Student: Our target is the UPF0102 protein HMPREF3189_00862 from Bacillota, or possibly one domain of it. The site covers an exposed strand, a neighboring helix and the C-terminal tail, and the binder is a 71-residue minibinder.

The target sequence is: MRNKKNLGDLGEELAAKFLEEKGYQILYRNFLGRGFELDIIAKKDDLICICEVKTRKSYSYGRAIEAIDTYKINSIIYGSQVFLNKFNLYNFQIRYDVIEVYPIEKKINHIENAFDLG

The starting binder is: QPPSDRDTGMTVELDGETYQVGLDKESIYAAYKARRAEKVKTLTKKGASKEEIAAAVAYIKRNYERNLAPN

Backbone model:
């Protein structure tokens, strides 16, 4: 039986484990709807963190954060509103993070508050 | 100083592999530049004053600086 995961699955699993080790509770993974996908939704105290996970084979493919465009940002913000309404989560602070994973270099980079509602 | 969830020197283990939690200054700077440019554009369209734009840029810069420093 092969144990190897694809890069996307590996990146998300690493990000989830990283967040749990920082004291977050994972509320949801791969929350899907029309026009959005939220990778990881995590909670710590009064904060809900919406985490976009970007996995790149190596630094030679460029930095992951440079690829996030305005359309994707708006999609994530909209999806977070859908999530909060569905689960009646009105009294939380919301933060949008990016977690970059570089499997070859064996590196994880966490960018807190990578964007906001503007 | 506001609290940060970022950790320096932290590792994450998965499937027998060790991943270093690191500071990627190039990615953090690229995010800062993109956020700053978008915010200035948006506020300019809304007719915001120079002072309002400067305050928004200062906030974004403070967030960038926080991402560069360990807690």
């Amino acid at each position: 039986m092969r144990n190897k995961k694809n890069l996307g699955d590996l990146g998300e699993e690493l990000a989830a484990k990283f967040l749990e080790e920082k004291g977050y509770q994972i509320l949801y993974r791969n929350f899907l709807g029309r026009g959005f996908e939220l990778d990881i939704i995590a909670k710590k105290d009064d904060l809900i963190c919406i985490c976009e996970v970007k996995t790149r084979k190596s630094y030679s493919y460029g930095r992951a954060i440079e690829a996030i465009d305005t359309y994707k940002i708006n999609s994530i913000i909209y999806g977070s509103q859908v999530f909060l309404n569905k689960f009646n989560l009105y009294n939380f602070q919301i933060r949008y993070d990016v977690i970059e994973v570089y499997p070859i270099e064996k590196k994880i980079n966490h960018i807190e508050n990578a964007f906001d509602l503007g | 100083q506001p609290p940060s969830d970022r950790d320096t020197g932290m590792t994450v283990e998965l499937d027998g592999e060790t991943y270093q939690v690191g500071l990627d200054k190039e990615s953090i700077y690229a995010a800062y530049k993109a956020r700053r440019a978008e915010k200035v554009k948006t506020l300019t369209k809304k007719g915001a004053s120079k002072e309002e734009i400067a305050a928004a840029v200062a906030y974004i810069k403070r967030n960038y600086e926080r991402n560069l420093a360990p807690n």

How do they fit together?

Tutor: Every structure and outcome here is a computed prediction, with no binding measurement behind it. The binder's third strand pairs with the target's backbone at K106 and I108, its second strand lies against the target helix carrying F18, and its helices reach the tail. Each round is compared with the incumbent, the best design so far.

Student: What happens with R35H and R66K, one in each binder helix?

Tutor: Predicted affinity stays about level, so the starting design remains the incumbent. H35 still touches target F115 but lacks the arginine's salt bridge to target D116 and hydrogen bond to the N113 backbone. Binder R66 only grazes the target, and K66 makes no lasting contact. The lost bonds carry no evident cost in this pair.

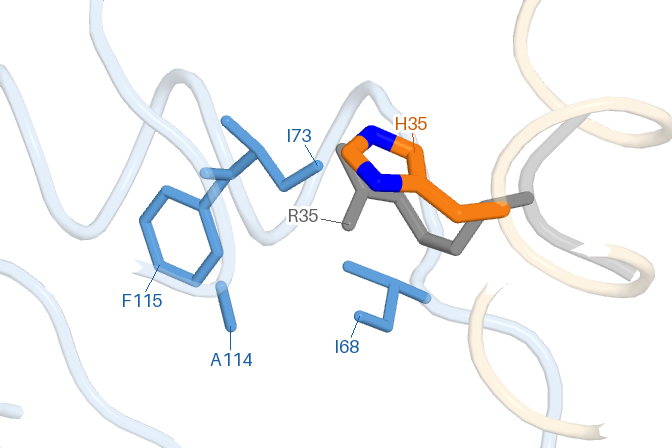
R35H beside target I68, I73, A114 and F115, with the old side chain gray, the new one orange and target residues blue. Throughout, dashed lines are the polar contacts of just the one model drawn; some don't hold up in repeat predictions, and the text doesn't count them.

Student: What about D7E, in the first strand?

Tutor: It is expected to make little difference and is not kept. Glutamate carries the same charge on a longer side chain, but neither residue holds a contact with the target.

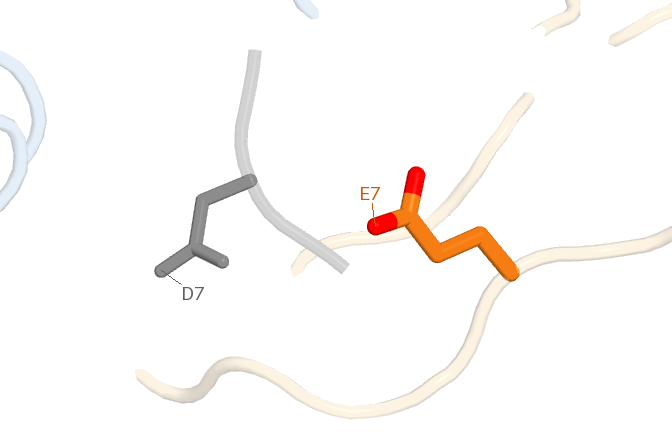
D7E, with no target residue near enough to draw.

Student: And D7N, which removes that charge?

Tutor: Predicted affinity hardly moves, so D7 stays. Asparagine does not engage the target either. Elsewhere, binder R35 loses its contacts with target F115 and D116, without an apparent penalty.

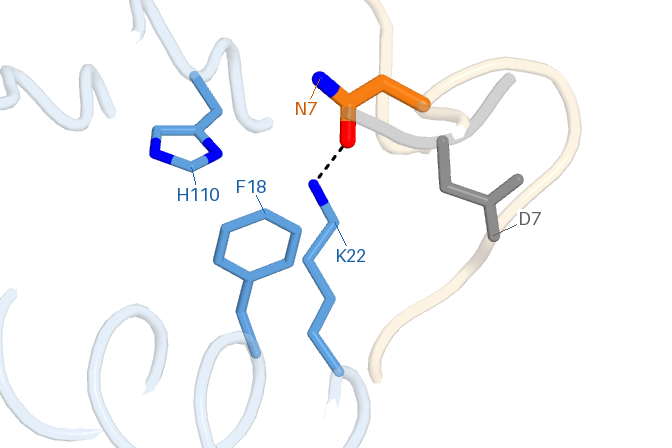
D7N with target F18, K22 and H110.

Student: What does P70R do, in the binder's C-terminal loop?

Tutor: Predicted affinity rises, and this becomes the incumbent. Proline has no stable contact, whereas arginine lies against target E112, forms a salt bridge with it and hydrogen bonds to the backbone of target H110. These gains plausibly outweigh having the like charge of target K22 nearby.

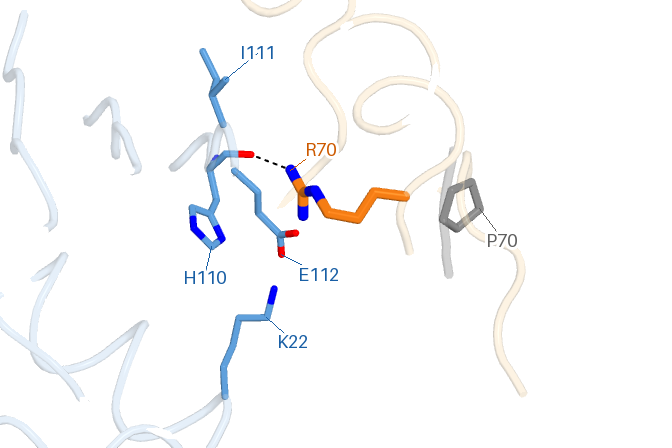
P70R among target K22, H110, I111 and E112.

Student: How about Q20E in the third strand, with N67Q in the second helix?

Tutor: The pair is expected to hurt and is dropped. Binder E20 preserves the strand pairing but stops packing against target K107. Binder Q67 retains the hydrogen bond to the target's E112 backbone and adds packing with I111 and E112. Binder D24 and S27 also lose hydrogen bonds to target N109 and E100, respectively. Those losses may matter, but neither edit can be blamed alone.

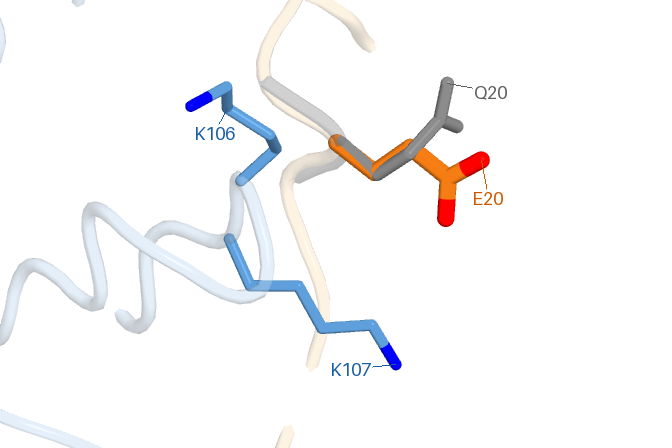
Q20E next to target K106 and K107.

Student: What comes of D5V, in the first strand?

Tutor: Predicted affinity rises sharply, and V5 joins R70 in the incumbent. Aspartate has no settled partner, while valine rests against target Y59, as binder P2 now does too. A branched, nonpolar side chain probably suits that aromatic ring better than a carboxylate, which prefers water.

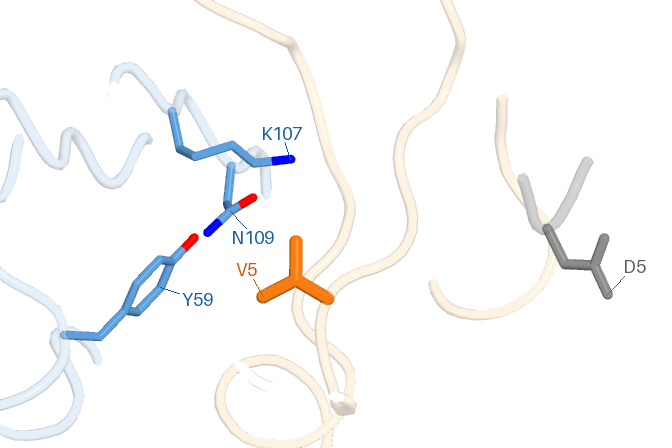
D5V with target Y59, K107 and N109.

Student: And E38R, a charge reversal in the first helix?

Tutor: It is expected to help and is carried forward. Glutamate only brushes target T70. Arginine forms a salt bridge with target D116 and hydrogen bonds to the backbone of D116 and L117. Binder K39 and T42 also engage the tail, suggesting that positive charge here helps settle this acidic segment against the helix.

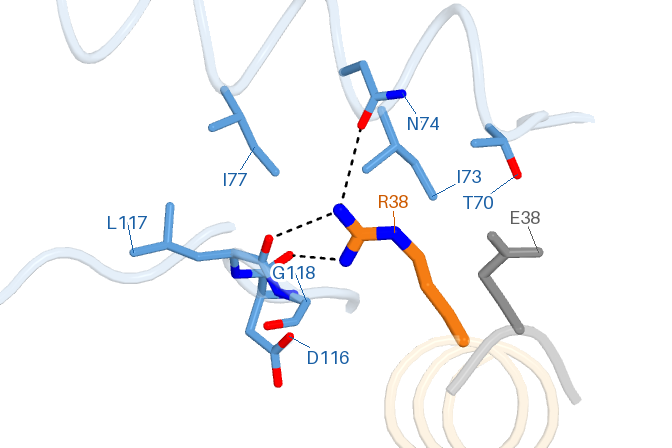
E38R with target T70, I73, N74, I77, D116, L117 and G118.

Student: What about V5A, back in the first strand?

Tutor: Predicted affinity falls, so the incumbent keeps V5. Alanine loses the packing against target Y59. Since aspartate also lacks that contact, valine's advantage seems to involve nonpolar reach as well as any benefit from removing a charge.

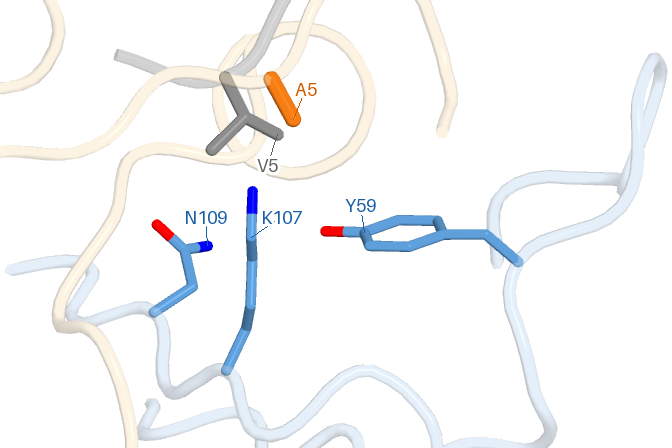
V5A with target Y59, K107 and N109.

Student: How does V12Y fare, in the second strand?

Tutor: It is expected to hurt badly, and V12 stays. Valine fits among target K17, F18 and I108, touching both helix and strand. Tyrosine keeps F18 but trades the others for target E21 and K22. The ring is probably too large for the space valine fills.

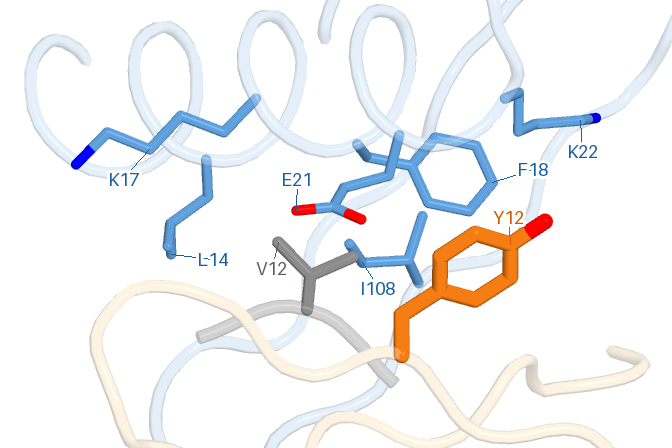
V12Y among target L14, K17, F18, E21, K22 and I108.

Student: What about G22V in the third strand, with S27R in the first helix?

Tutor: Together they raise predicted affinity, and both enter the incumbent. Binder V22 keeps glycine's backbone pairing with target I108 and adds packing against K107 and N109. Binder R27 replaces serine's hydrogen bond to target E100 with a salt bridge and packing, despite target R56 nearby. Valine suits strands and arginine suits an acidic partner, but their contributions cannot be separated.

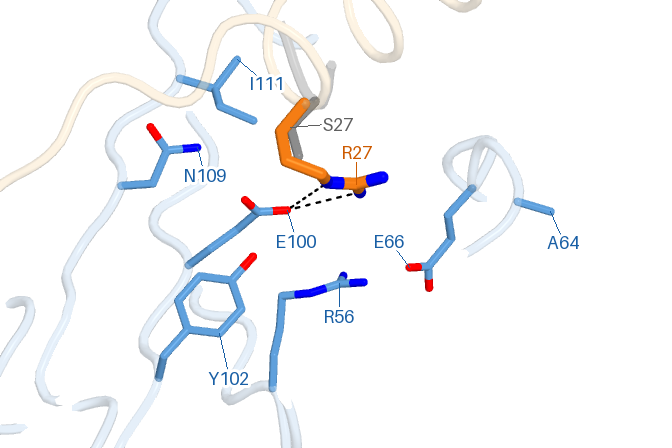
S27R with target residues including R56, E66, E100 and Y102.

Student: And Y19W with Q20M, neighbors in the third strand?

Tutor: No real change in affinity is predicted, so neither is kept. Tryptophan retains tyrosine's contacts with target L14, K106 and I108 and extends to L10, V101, P103 and K107. Methionine makes the same backbone bonds as glutamine. The contacts do not explain why the broader packing brings no gain.

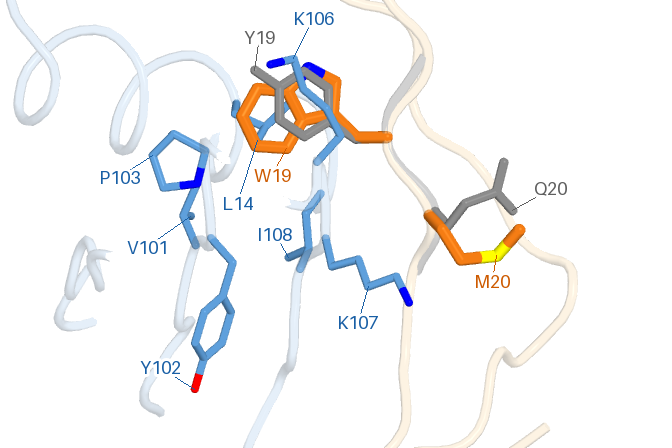
Y19W and Q20M with target residues including L14, V101, P103, K106 and I108.

Student: What does A31F do, in the first helix?

Tutor: It leaves predicted affinity about where it is, and the incumbent stands. Alanine touches target I111, and phenylalanine also reaches target A67, I68, V98 and A114. There appears to be room for a ring, though filling it offers no clear advantage.

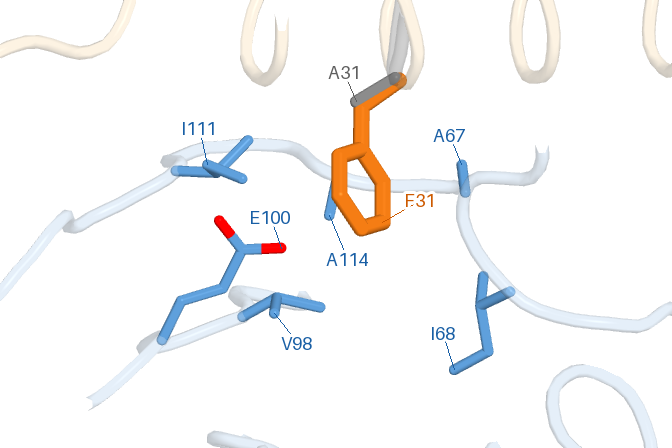
A31F among target A67, I68, V98, E100, I111 and A114.

Student: How about L23N, in the third strand?

Tutor: The expected effect is neutral, so L23 remains. Both leucine and asparagine merely skim target N109, which may be why the change in polarity matters so little.

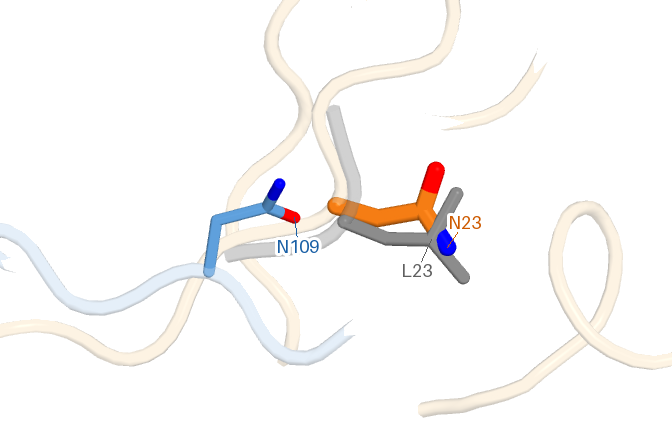
L23N beside target N109.

Student: And Y19F, which removes the hydroxyl?

Tutor: Predicted affinity holds steady, and the edit is left out. Phenylalanine keeps the packing with target L14, K106 and I108 and adds P103 and K107, while binder V5 loses touch with target Y59. The hydroxyl looks dispensable.

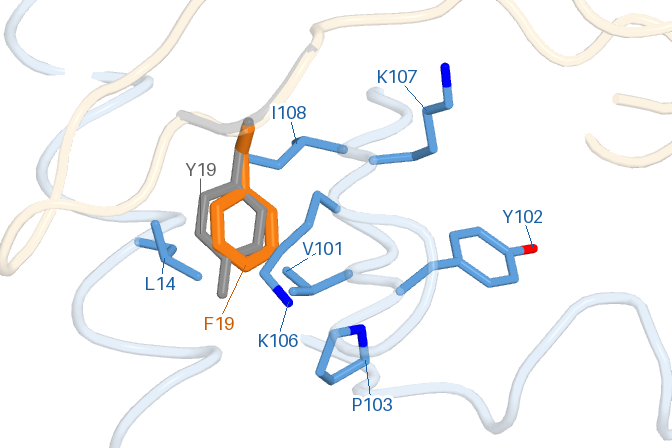
Y19F with target residues including L14, P103, K106, K107 and I108.

Student: What about Y19W alone?

Tutor: It is expected neither to help nor to hurt, so Y19 stays. Tryptophan keeps target L14 and K106, gains V101, Y102, P103 and K107, and gives up I108. All the aromatic rings tried here seem to serve about equally.

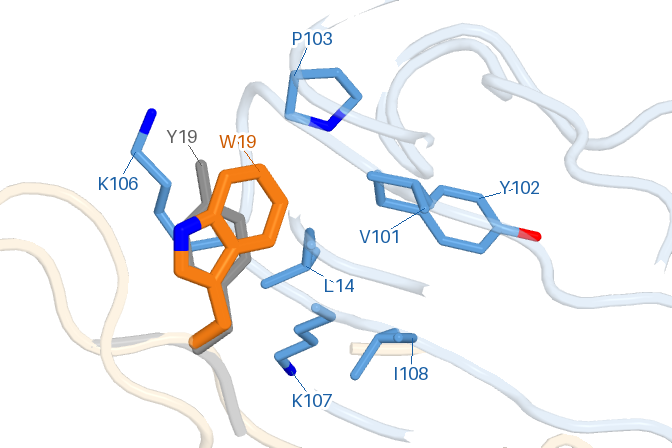
Y19W with target residues including L14, V101, Y102, P103 and K106.

Student: What happens with E17Y, in the third strand?

Tutor: Predicted affinity is much the same, and the incumbent is unchanged. Tyrosine lies against target K106 just as glutamate does, so that contact apparently needs no negative charge.

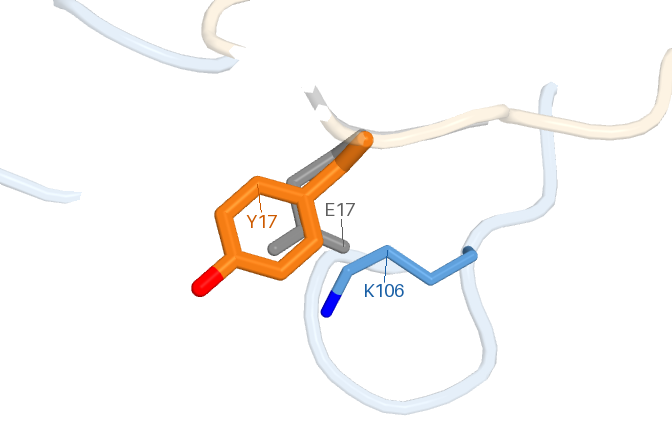
E17Y beside target K106.

Student: And E17D together with K39I, in the first helix?

Tutor: With this pair, predicted affinity falls, and both edits are set aside. Binder D17 gains a salt bridge to target K106. However, I39 only grazes target L117, giving up lysine's salt bridge to D116 and its hydrogen bond and packing with G118. Binder R38 loses its bridge to D116 too. A looser hold on the tail is the likelier cause, though neither edit is tested alone.

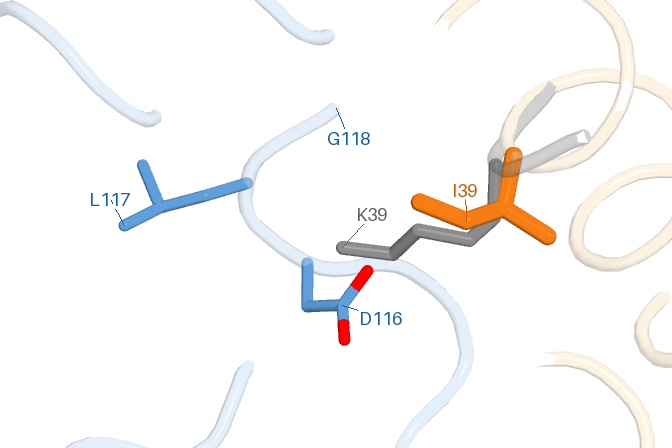
K39I with target D116, L117 and G118.

Student: What about E26D, in the first helix?

Tutor: Little change in affinity is expected, and E26 stays. Neither acid has a persistent target contact in this design, so shortening the side chain presumably disturbs little.

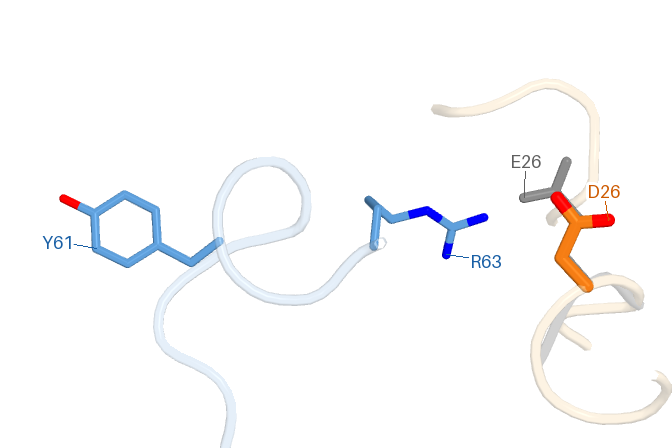
E26D with target Y61 and R63.

Student: Which design ranks highest overall?

Tutor: The incumbent carrying D5V, G22V, S27R, E38R and P70R. Its predicted affinity is far above that of the start, and its interface is modelled with confidence.

Its sequence is: QPPSVRDTGMTVELDGETYQVVLDKERIYAAYKARRARKVKTLTKKGASKEEIAAAVAYIKRNYERNLARN

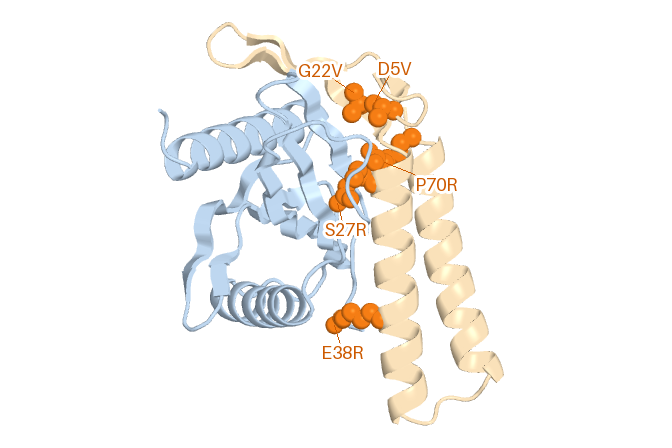
The final complex, with the target pale blue, the binder pale orange and side chains that differ from the start as orange spheres.

Student: So what does this target want from a binder?

Tutor: The predictions favor a strand that pairs with target K106 and I108 through binder positions 20 and 22, with well-sized nonpolar side chains nearby. That means valine at binder position 5 against target Y59, and valine at position 12 against target F18 and I108. Tyrosine, phenylalanine or tryptophan serves at binder position 19.

They also favor long, positive side chains facing the target's acids: binder R38 and K39 at target D116, and binder R70 at target E112. Binder R27 at target E100 is supported only in combination with V22.

On the binder, they argue against a bulky ring at position 12, alanine or aspartate at position 5, and the pairs Q20E with N67Q and E17D with K39I. Extra bulk at positions 19 and 31 adds contacts without raising predicted affinity.